User: The target is a ketopantoate reductase N-terminal domain-containing protein from Actinomycetes.

Target sequence: MTESPWSVAVVGPGGVGGLVGALLTRAGHPVVYVARPDTVAALTASGLDVSSVQYGDFHVPAAAVPRLASPVDVCVVAVKATTLGAALDCVPAQVLGDSLLLPLLNGVDHMTVLRRSFPAA

Starting nanobody, numbered sequentially along the chain: QVQLQESGGGLVQPGGSLRLSCAASGRTSSIYQTSWFRQAPGKEREFVAVAFWNVPKTFYADSVQGRFTVSRDDAKNTVYLQMNSLKPEDTAVYYCAITLRDGGEYSPAYWGQGTQVTVSS

Here is the predicted structure of the unmutated complex.
Amino acid sequence: MTESPWSVAVVGPGGVGGLVGALLTRAGHPVVYVARPDTVAALTASGLDVSSVQYGDFHVPAAAVPRLASPVDVCVVAVKATTLGAALDCVPAQVLGDSLLLPLLNGVDHMTVLRRSFPAA
Amino acid sequence: QVQLQESGGGLVQPGGSLRLSCAASGRTSSIYQTSWFRQAPGKEREFVAVAFWNVPKTFYADSVQGRFTVSRDDAKNTVYLQMNSLKPEDTAVYYCAITLRDGGEYSPAYWGQGTQVTVSS
Repeated sequence: MTESPWSVAVVGPGGVGGLVGALLTRAGHPVVYVARPDTVAALTASGLDVSSVQYGDFHVPAAAVPRLASPVDVCVVAVKATTLGAALDCVPAQVLGDSLLLPLLNGVDHMTVLRRSFPAA
Repeated sequence: QVQLQESGGGLVQPGGSLRLSCAASGRTSSIYQTSWFRQAPGKEREFVAVAFWNVPKTFYADSVQGRFTVSRDDAKNTVYLQMNSLKPEDTAVYYCAITLRDGGEYSPAYWGQGTQVTVSS
């Protein structure tokens, strides 16, 4: 039984977010990163090269936008708490709606800010 | 192994429409995603859209959401970018790119040469 791909937004394409997004892309899920404009340009031009003892070495394409304009099934939040507020400005609540929010980085503070920003989630 | 040729650019008045074509030749049965980018003079290359053909799912840049549409004609191995309600800020060279997926592995991106779109009175 083949699972249908979900659409995923990854907020913060840094180390952890980049790896998670790359693994999801390798599995066939459409992934779009939300990042600063200069990072968007770099990702869209070059994609991601992963070098991992655990997961191997591989390349995936990387689509990125400076602001999310389309709904997704899952929104992975992979930014530090100190930058979370600014990053969430690029992911409007009305675009996300009922998307599953999945915080990846350490901290109760991430959950508090996400709940205040997206109370329906 | 895959060659791309963009066409359909030109001069159009504000509010007008153009349809860009990206004709693929070579082995195209494993095309995973098709992207559109644009670059205006003096600016960095900007993401416009990406279509993932396996779901399917398309993501657009915020600046073109609702005005541009990506579509595909498999019989002609051609991808289209329908651009409606054009504005002067849409003036740029438009590029298409594709990535293949075969056996779980992604190719590097194959790029077209670009087609000029000019929106001016």

Reply: All structures and binding changes here come from computer predictions, with nothing measured.

User: The first round swaps in Thr99Arg in CDR3, where threonine rests against the target's Pro61. What happens to binding?

Reply: Predicted binding decreases. Arg99 still meets Pro61, but the binder's Tyr106 loses contact with the target's Thr25 and Val60. The long, charged side chain may disturb the loop. The starting design remains the baseline.

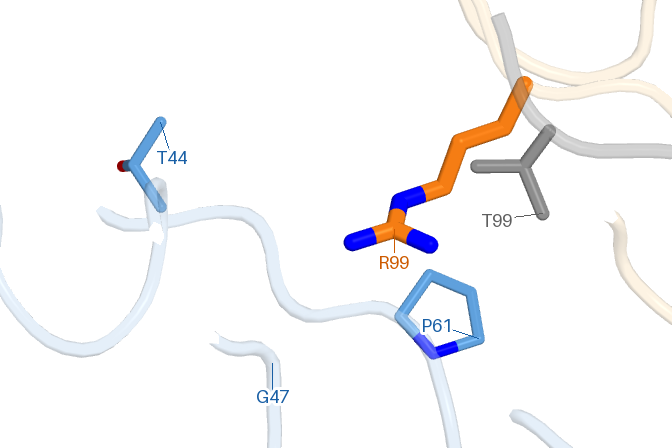
Thr99Arg near Thr44, Gly47 and Pro61, with the old side chain gray, the new one orange and target residues blue. Each close-up shows one of several predicted models, with close polar atoms joined by dashes; the text counts only contacts that most of the models share.

User: Lys57 in CDR2 touches the target's Ser7 and hydrogen-bonds to its Pro71 backbone. Is Lys57Phe stronger or weaker than the baseline?

Reply: Weaker, the model predicts. Phe57 reaches the target's Ser7 and Pro30 but cannot donate that hydrogen bond. Bonds from the binder's Asn54 and Gln65 also disappear, and the added packing apparently fails to compensate.

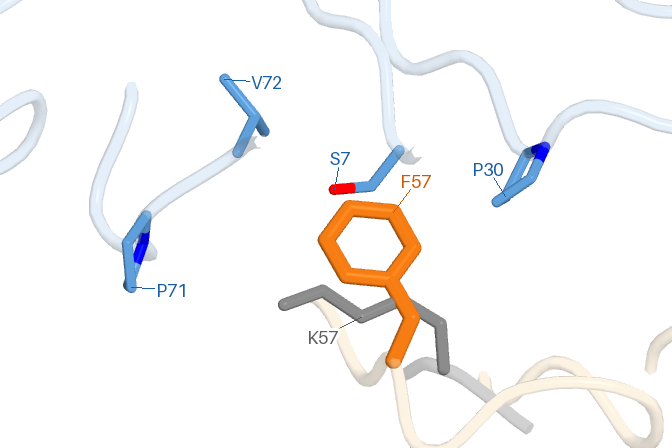
Lys57Phe beside the target's Ser7, Pro30, Pro71 and Val72.

User: Good or bad for binding: Gln33Ala, in CDR1? The glutamine lies against the target's Pro61.

Reply: Good, by prediction, and this becomes the baseline. Ala33 makes no lasting contact, but the nanobody shifts. Its Tyr32 gains the target's Thr25, and its Phe37 and Phe47 gain Val40, while the Asn54 and Gln65 hydrogen bonds go. Trimming the side chain probably lets the aromatic rings settle closer.

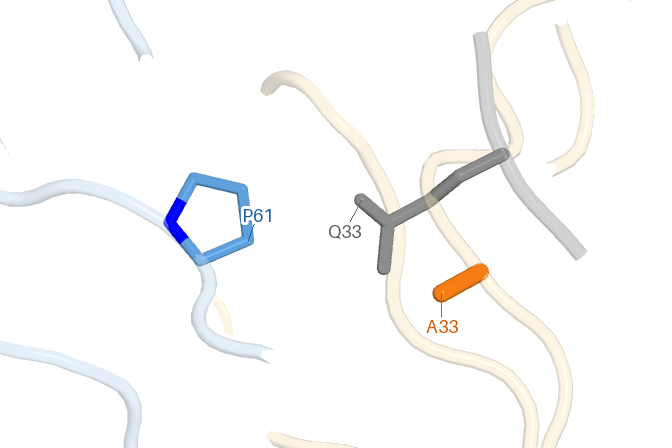
Gln33Ala beside the target's Pro61.

User: In CDR3, Gly103 has no stable contact and Pro108 only grazes the target's Ala45. What does Gly103Arg/Pro108Gln do?

Reply: Predicted binding increases, and both swaps join the baseline. Arg103 forms a salt bridge with the target's Asp49, and both leans on and hydrogen-bonds to its His59. Gln108 also bonds to His59 and contacts Ser46 and Pro61. Longer polar side chains seem to suit this polar patch, though their shares cannot be separated here.

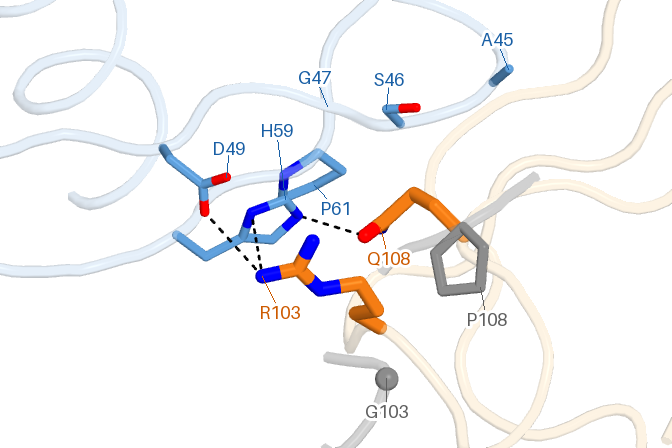
Gly103Arg/Pro108Gln with the target's Ala45, Ser46, Asp49, His59 and Pro61.

User: Val50 in CDR2 brushes the target's Ala63, Ala64 and Val65. Is Val50Ile stronger or weaker?

Reply: Much weaker, as modelled. Ile50 presses against Ala63, while the binder's Arg103 loses its salt bridge and Gln108 leaves the target's Ser46. Even one extra carbon may push the nanobody off this strand enough to upset CDR3.

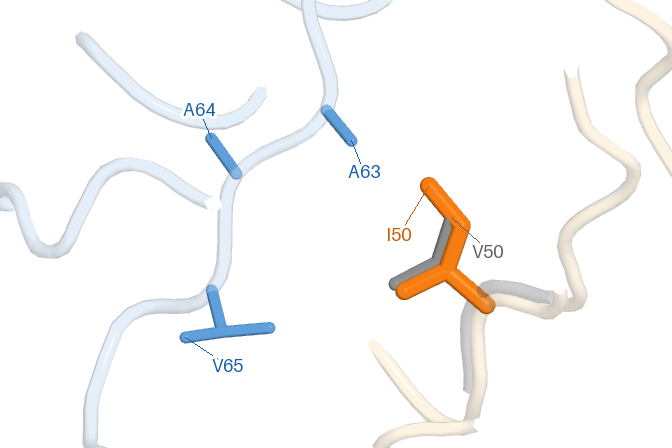
Val50Ile against the target's Ala63, Ala64 and Val65.

User: Good or bad: Tyr32Val/Phe52Tyr? In CDR1, Tyr32 covers the target's Thr25, Pro61 and Ala62. In CDR2, Phe52 covers its Pro30, Val31 and Ala63.

Reply: Very bad for predicted binding. The nanobody docks differently, with its Val32 on the target's Thr44 and its Tyr52 at Ser46 and His59. Both rings probably helped fix the earlier orientation, but this pair cannot show which swap matters more.

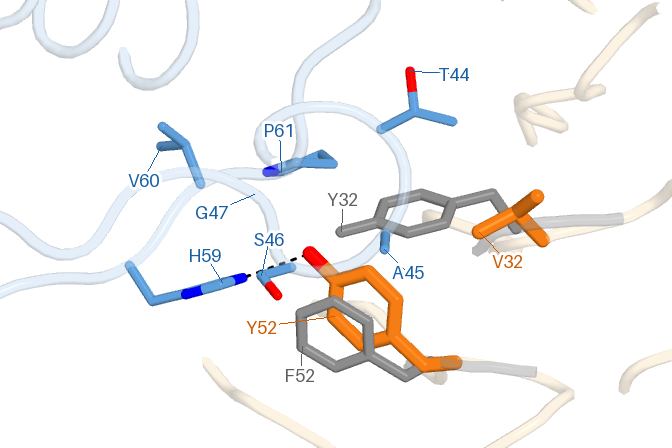
Tyr32Val/Phe52Tyr near the target's Thr44, Ser46 and His59, with the old binder overlaid on the new pose.

User: Ser35 in CDR1 skims the target's Thr44, and Leu100 in CDR3 skims its Pro61. What happens with Ser35Tyr/Leu100Asp?

Reply: Computed binding drops sharply. Tyr35 lodges against the target's Thr44 and Ala63, while Asp100 stays marginal. The nanobody shifts, pulling its Phe37 and Phe47 off the target's Val40. The ring may act as a wedge, though the new charge could also contribute.

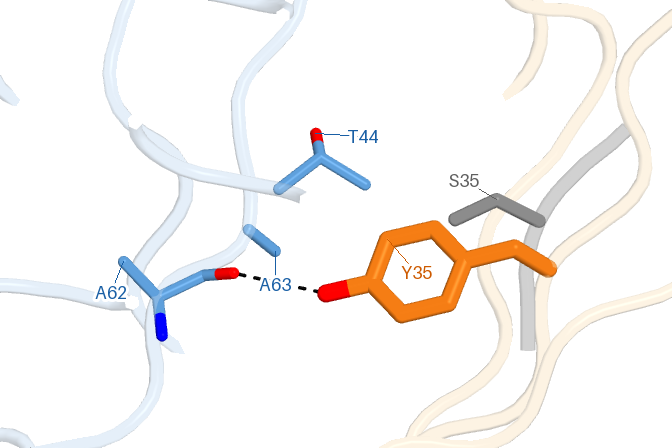
Ser35Tyr near the target's Thr44, Ala62 and Ala63.

User: Is Tyr32Asn stronger or weaker? It replaces the ring lying over the target's Thr25, Pro61 and Ala62.

Reply: Far weaker in the prediction, with no reliable placement of the nanobody. A small amide presumably cannot cover the surface that tyrosine spans.

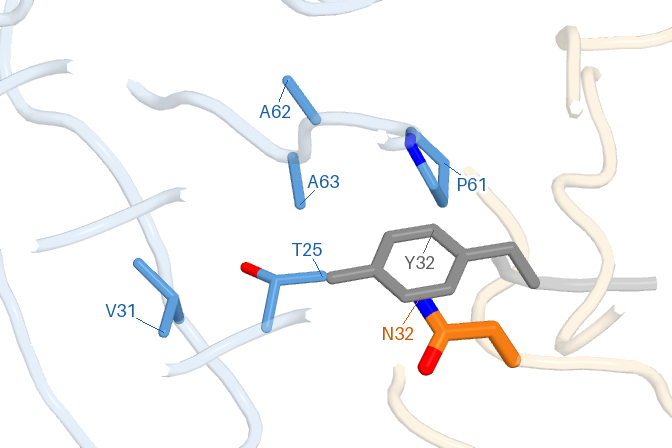
Tyr32Asn with the target's Thr25, Pro61 and Ala62.

User: Good or bad: Phe59Ser? This CDR2 ring nestles among the target's Val32, Val65, Leu68, Ser70 and Val72.

Reply: Predicted to be very bad, and the model cannot settle on a docking arrangement. Serine would leave that largely hydrophobic patch uncovered, probably removing a major anchor.

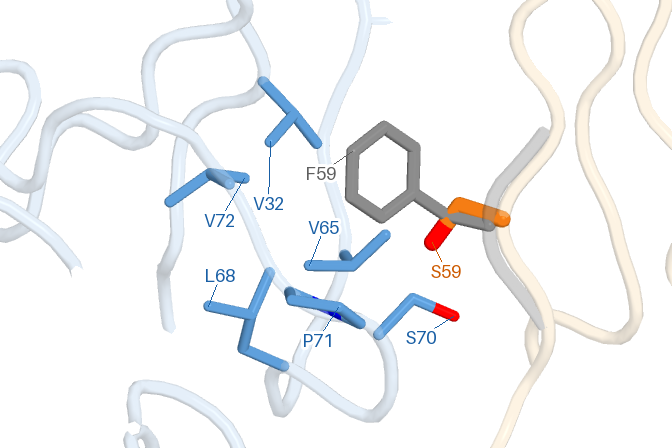
Phe59Ser, overlaid on the earlier pose, among the target's Val32, Val65, Leu68 and Val72.

User: What happens with Phe52Tyr alone, at the ring touching the target's Pro30, Val31 and Ala63?

Reply: Predicted binding decreases. Tyr52 keeps Pro30 and Ala63 and hydrogen-bonds to the backbone of the target's Val31 and Val32. Burying the hydroxyl may cost more than those bonds repay. The loss is smaller than with Tyr32Val/Phe52Tyr, suggesting that the valine added to that decline.

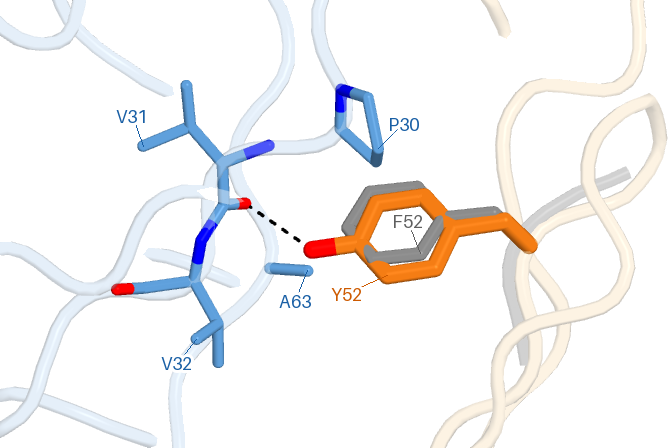
Phe52Tyr against the target's Pro30, Val31, Val32 and Ala63.

User: Arg103 engages the target's Asp49 and His59. Is Arg103Asn stronger or weaker?

Reply: Weaker, by the model. Asn103 holds no lasting contact, and the binder's Gln108 also lets go of the target's Ser46, His59 and Pro61. A short, neutral residue seems unable to keep the loop in place.

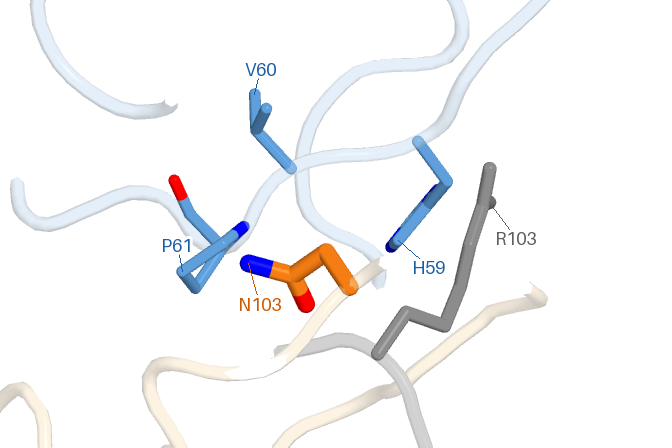
Arg103Asn near the target's His59, Val60 and Pro61, with the old binder overlaid on the new pose.

User: Good or bad: Arg103Lys, at that same contact with Asp49 and His59?

Reply: Neither, as predicted binding is about level. Lys103 still leans on His59, without the salt bridge or hydrogen bond. Length and perhaps positive charge appear to matter more than those particular bonds. The baseline keeps arginine.

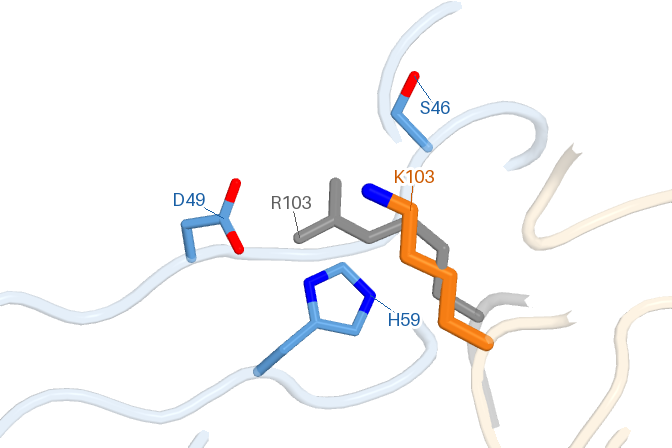
Arg103Lys near the target's Ser46, Asp49 and His59.

User: Thr99 now only brushes the target's Thr44, Pro61 and Ala62. What does Thr99Ile do?

Reply: Computed binding stays put. Ile99 sits against Thr44 for no clear gain. The site seems to tolerate a compact, branched residue, polar or not. Threonine stays.

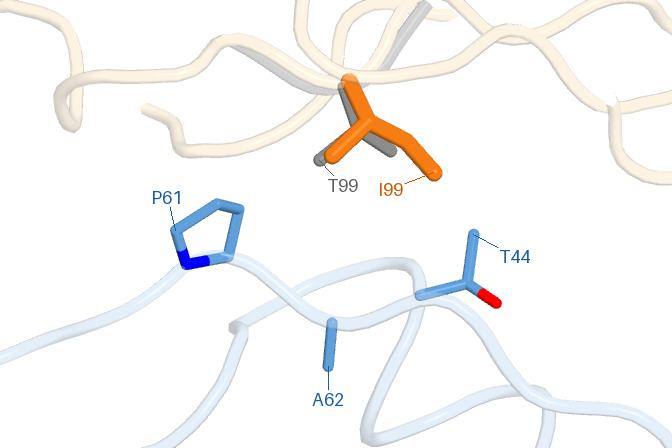
Thr99Ile among the target's Thr44, Pro61 and Ala62.

User: Is Ser35Arg/Phe52Tyr stronger or weaker? Ser35 grazes the target's Thr44, and Phe52 meets its Pro30, Val31 and Ala63.

Reply: Predicted to be much weaker, with no trustworthy structure for the complex. Phe52Tyr alone costs less, so Arg35 probably adds to the damage. Like the earlier tyrosine at 35, it may be too bulky.

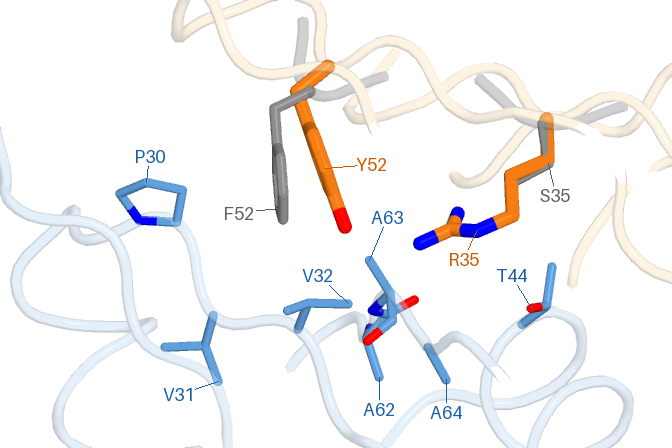
Ser35Arg/Phe52Tyr, overlaid on the earlier pose, near the target's Pro30, Val31, Thr44 and Ala63.

User: Good or bad: Tyr32Trp/Lys57Tyr? Tyr32 spans the target's Thr25, Pro61 and Ala62, while Lys57 reaches its Ser7 and Pro71 backbone.

Reply: Very bad, as computed, and the nanobody's position becomes uncertain. Tryptophan may overfill the site, and a ring at 57 may again forfeit the backbone bond. Neither swap is isolated here.

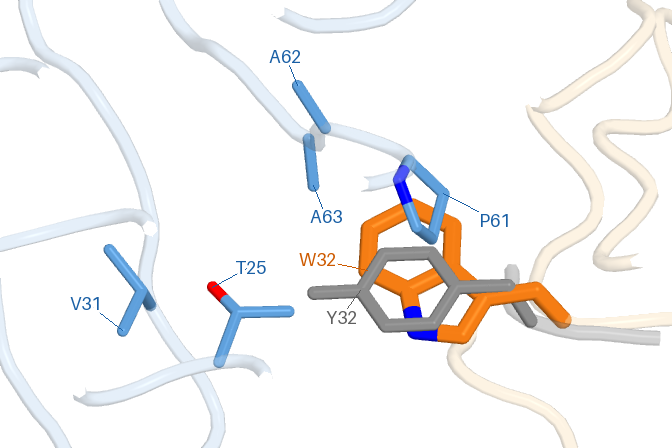
Tyr32Trp, overlaid on the earlier pose, near the target's Thr25, Pro61 and Ala62.

User: What happens with Thr99Ile/Ser107Arg in CDR3? Thr99 lightly contacts the target's Thr44, Pro61 and Ala62, and Ser107 skims its Ala45.

Reply: Predicted binding decreases. Ile99 rests on Pro61, Arg107 only grazes it, and the binder's Tyr32 loses the target's Ala62. Since Thr99Ile alone is neutral, the likely cause is the arginine, which finds no charged partner, or the combination.

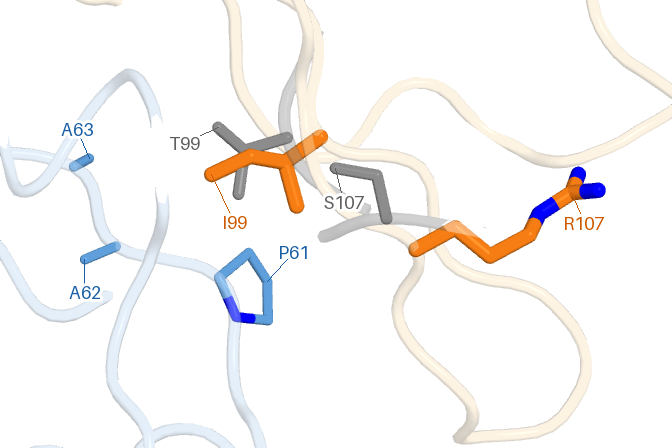
Thr99Ile/Ser107Arg near the target's Pro61, Ala62 and Ala63, with the old binder overlaid on the new pose.

User: Is Phe59Leu stronger or weaker? Again, the ring sits among the target's Val32, Val65, Leu68, Ser70 and Val72.

Reply: Weaker in the model. Leu59 retains only Val32 and Ser70, and the binder's Phe47 slips off the target's Val40. Leucine is hydrophobic but apparently lacks the breadth to cover this patch.

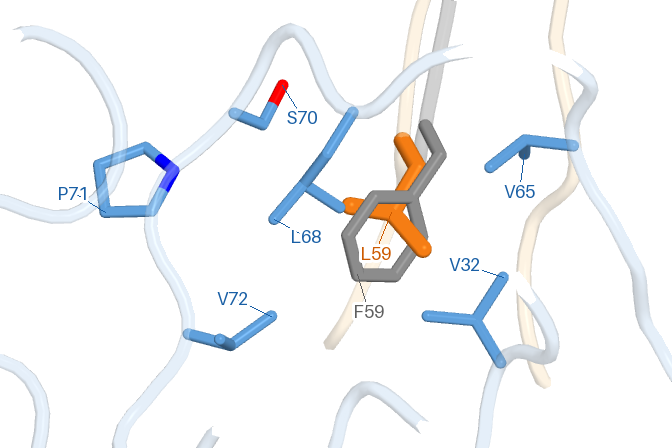
Phe59Leu among the target's Val32, Val65, Leu68, Ser70 and Val72.

User: Good or bad: Phe59Tyr, on that same patch?

Reply: Neither, with predicted binding on par with the baseline. Tyr59 keeps the target's Val32, Val65, Leu68 and Val72. The aromatic ring seems to be what counts, and the hydroxyl is tolerated. Phenylalanine stays.

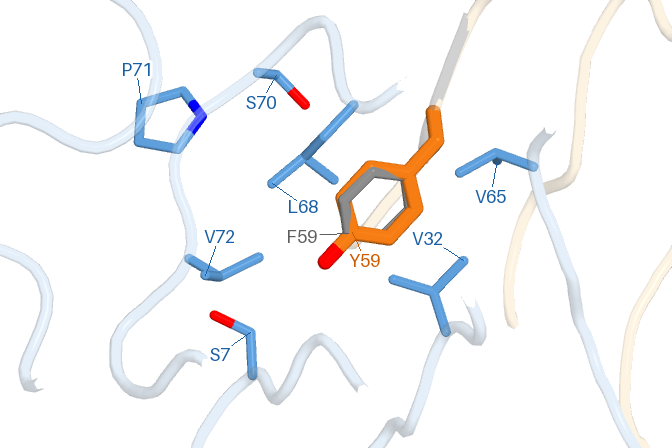
Phe59Tyr among the target's Ser7, Val32, Val65, Leu68 and Val72.

User: Which design is best overall, and what does this target want?

Reply: The best carries Gln33Ala/Gly103Arg/Pro108Gln. It is predicted to bind far better than the starting nanobody, with moderate confidence in the modelled interface.

Final sequence: QVQLQESGGGLVQPGGSLRLSCAASGRTSSIYATSWFRQAPGKEREFVAVAFWNVPKTFYADSVQGRFTVSRDDAKNTVYLQMNSLKPEDTAVYYCAITLRDRGEYSQAYWGQGTQVTVSS

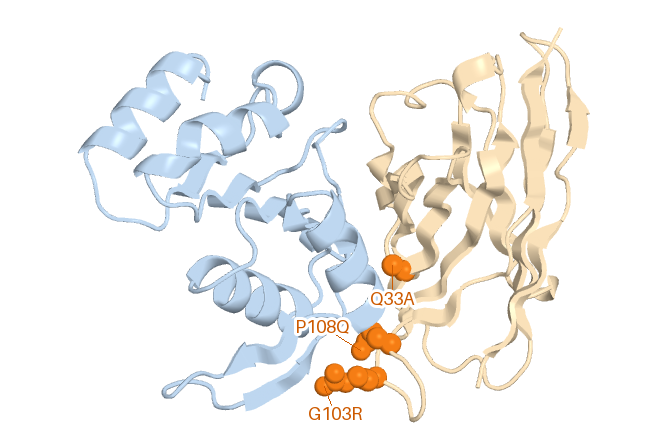
The final complex, with the target pale blue, the binder pale orange and the changed side chains as orange spheres.

The predictions favor an interface built on the binder's aromatic rings: tyrosine at 32 over the target's Thr25, Pro61 and Ala62, phenylalanine at 52 against Pro30, Val31 and Ala63, and phenylalanine or tyrosine at 59 on the patch around Val65 and Leu68. The binder's framework residues Phe37 and Phe47 cover the target's Val40, and its Asp62 pairs with Arg67, though none of the three is varied here.

For polar contacts, they favor the binder's Lys57 at the target's Pro71 backbone, and arginine or lysine at 103, alongside Gln108, facing the target's His59. Binder positions 33, 35 and 50 appear best kept compact, as alanine, serine and valine.

They disfavor shrinking the rings at 32 or 59, adding a hydroxyl at 52, putting a ring at 57, shortening 103 to asparagine, and placing arginine at 99 or, probably, 107. A new contact seems to help only when the existing anchors stay seated.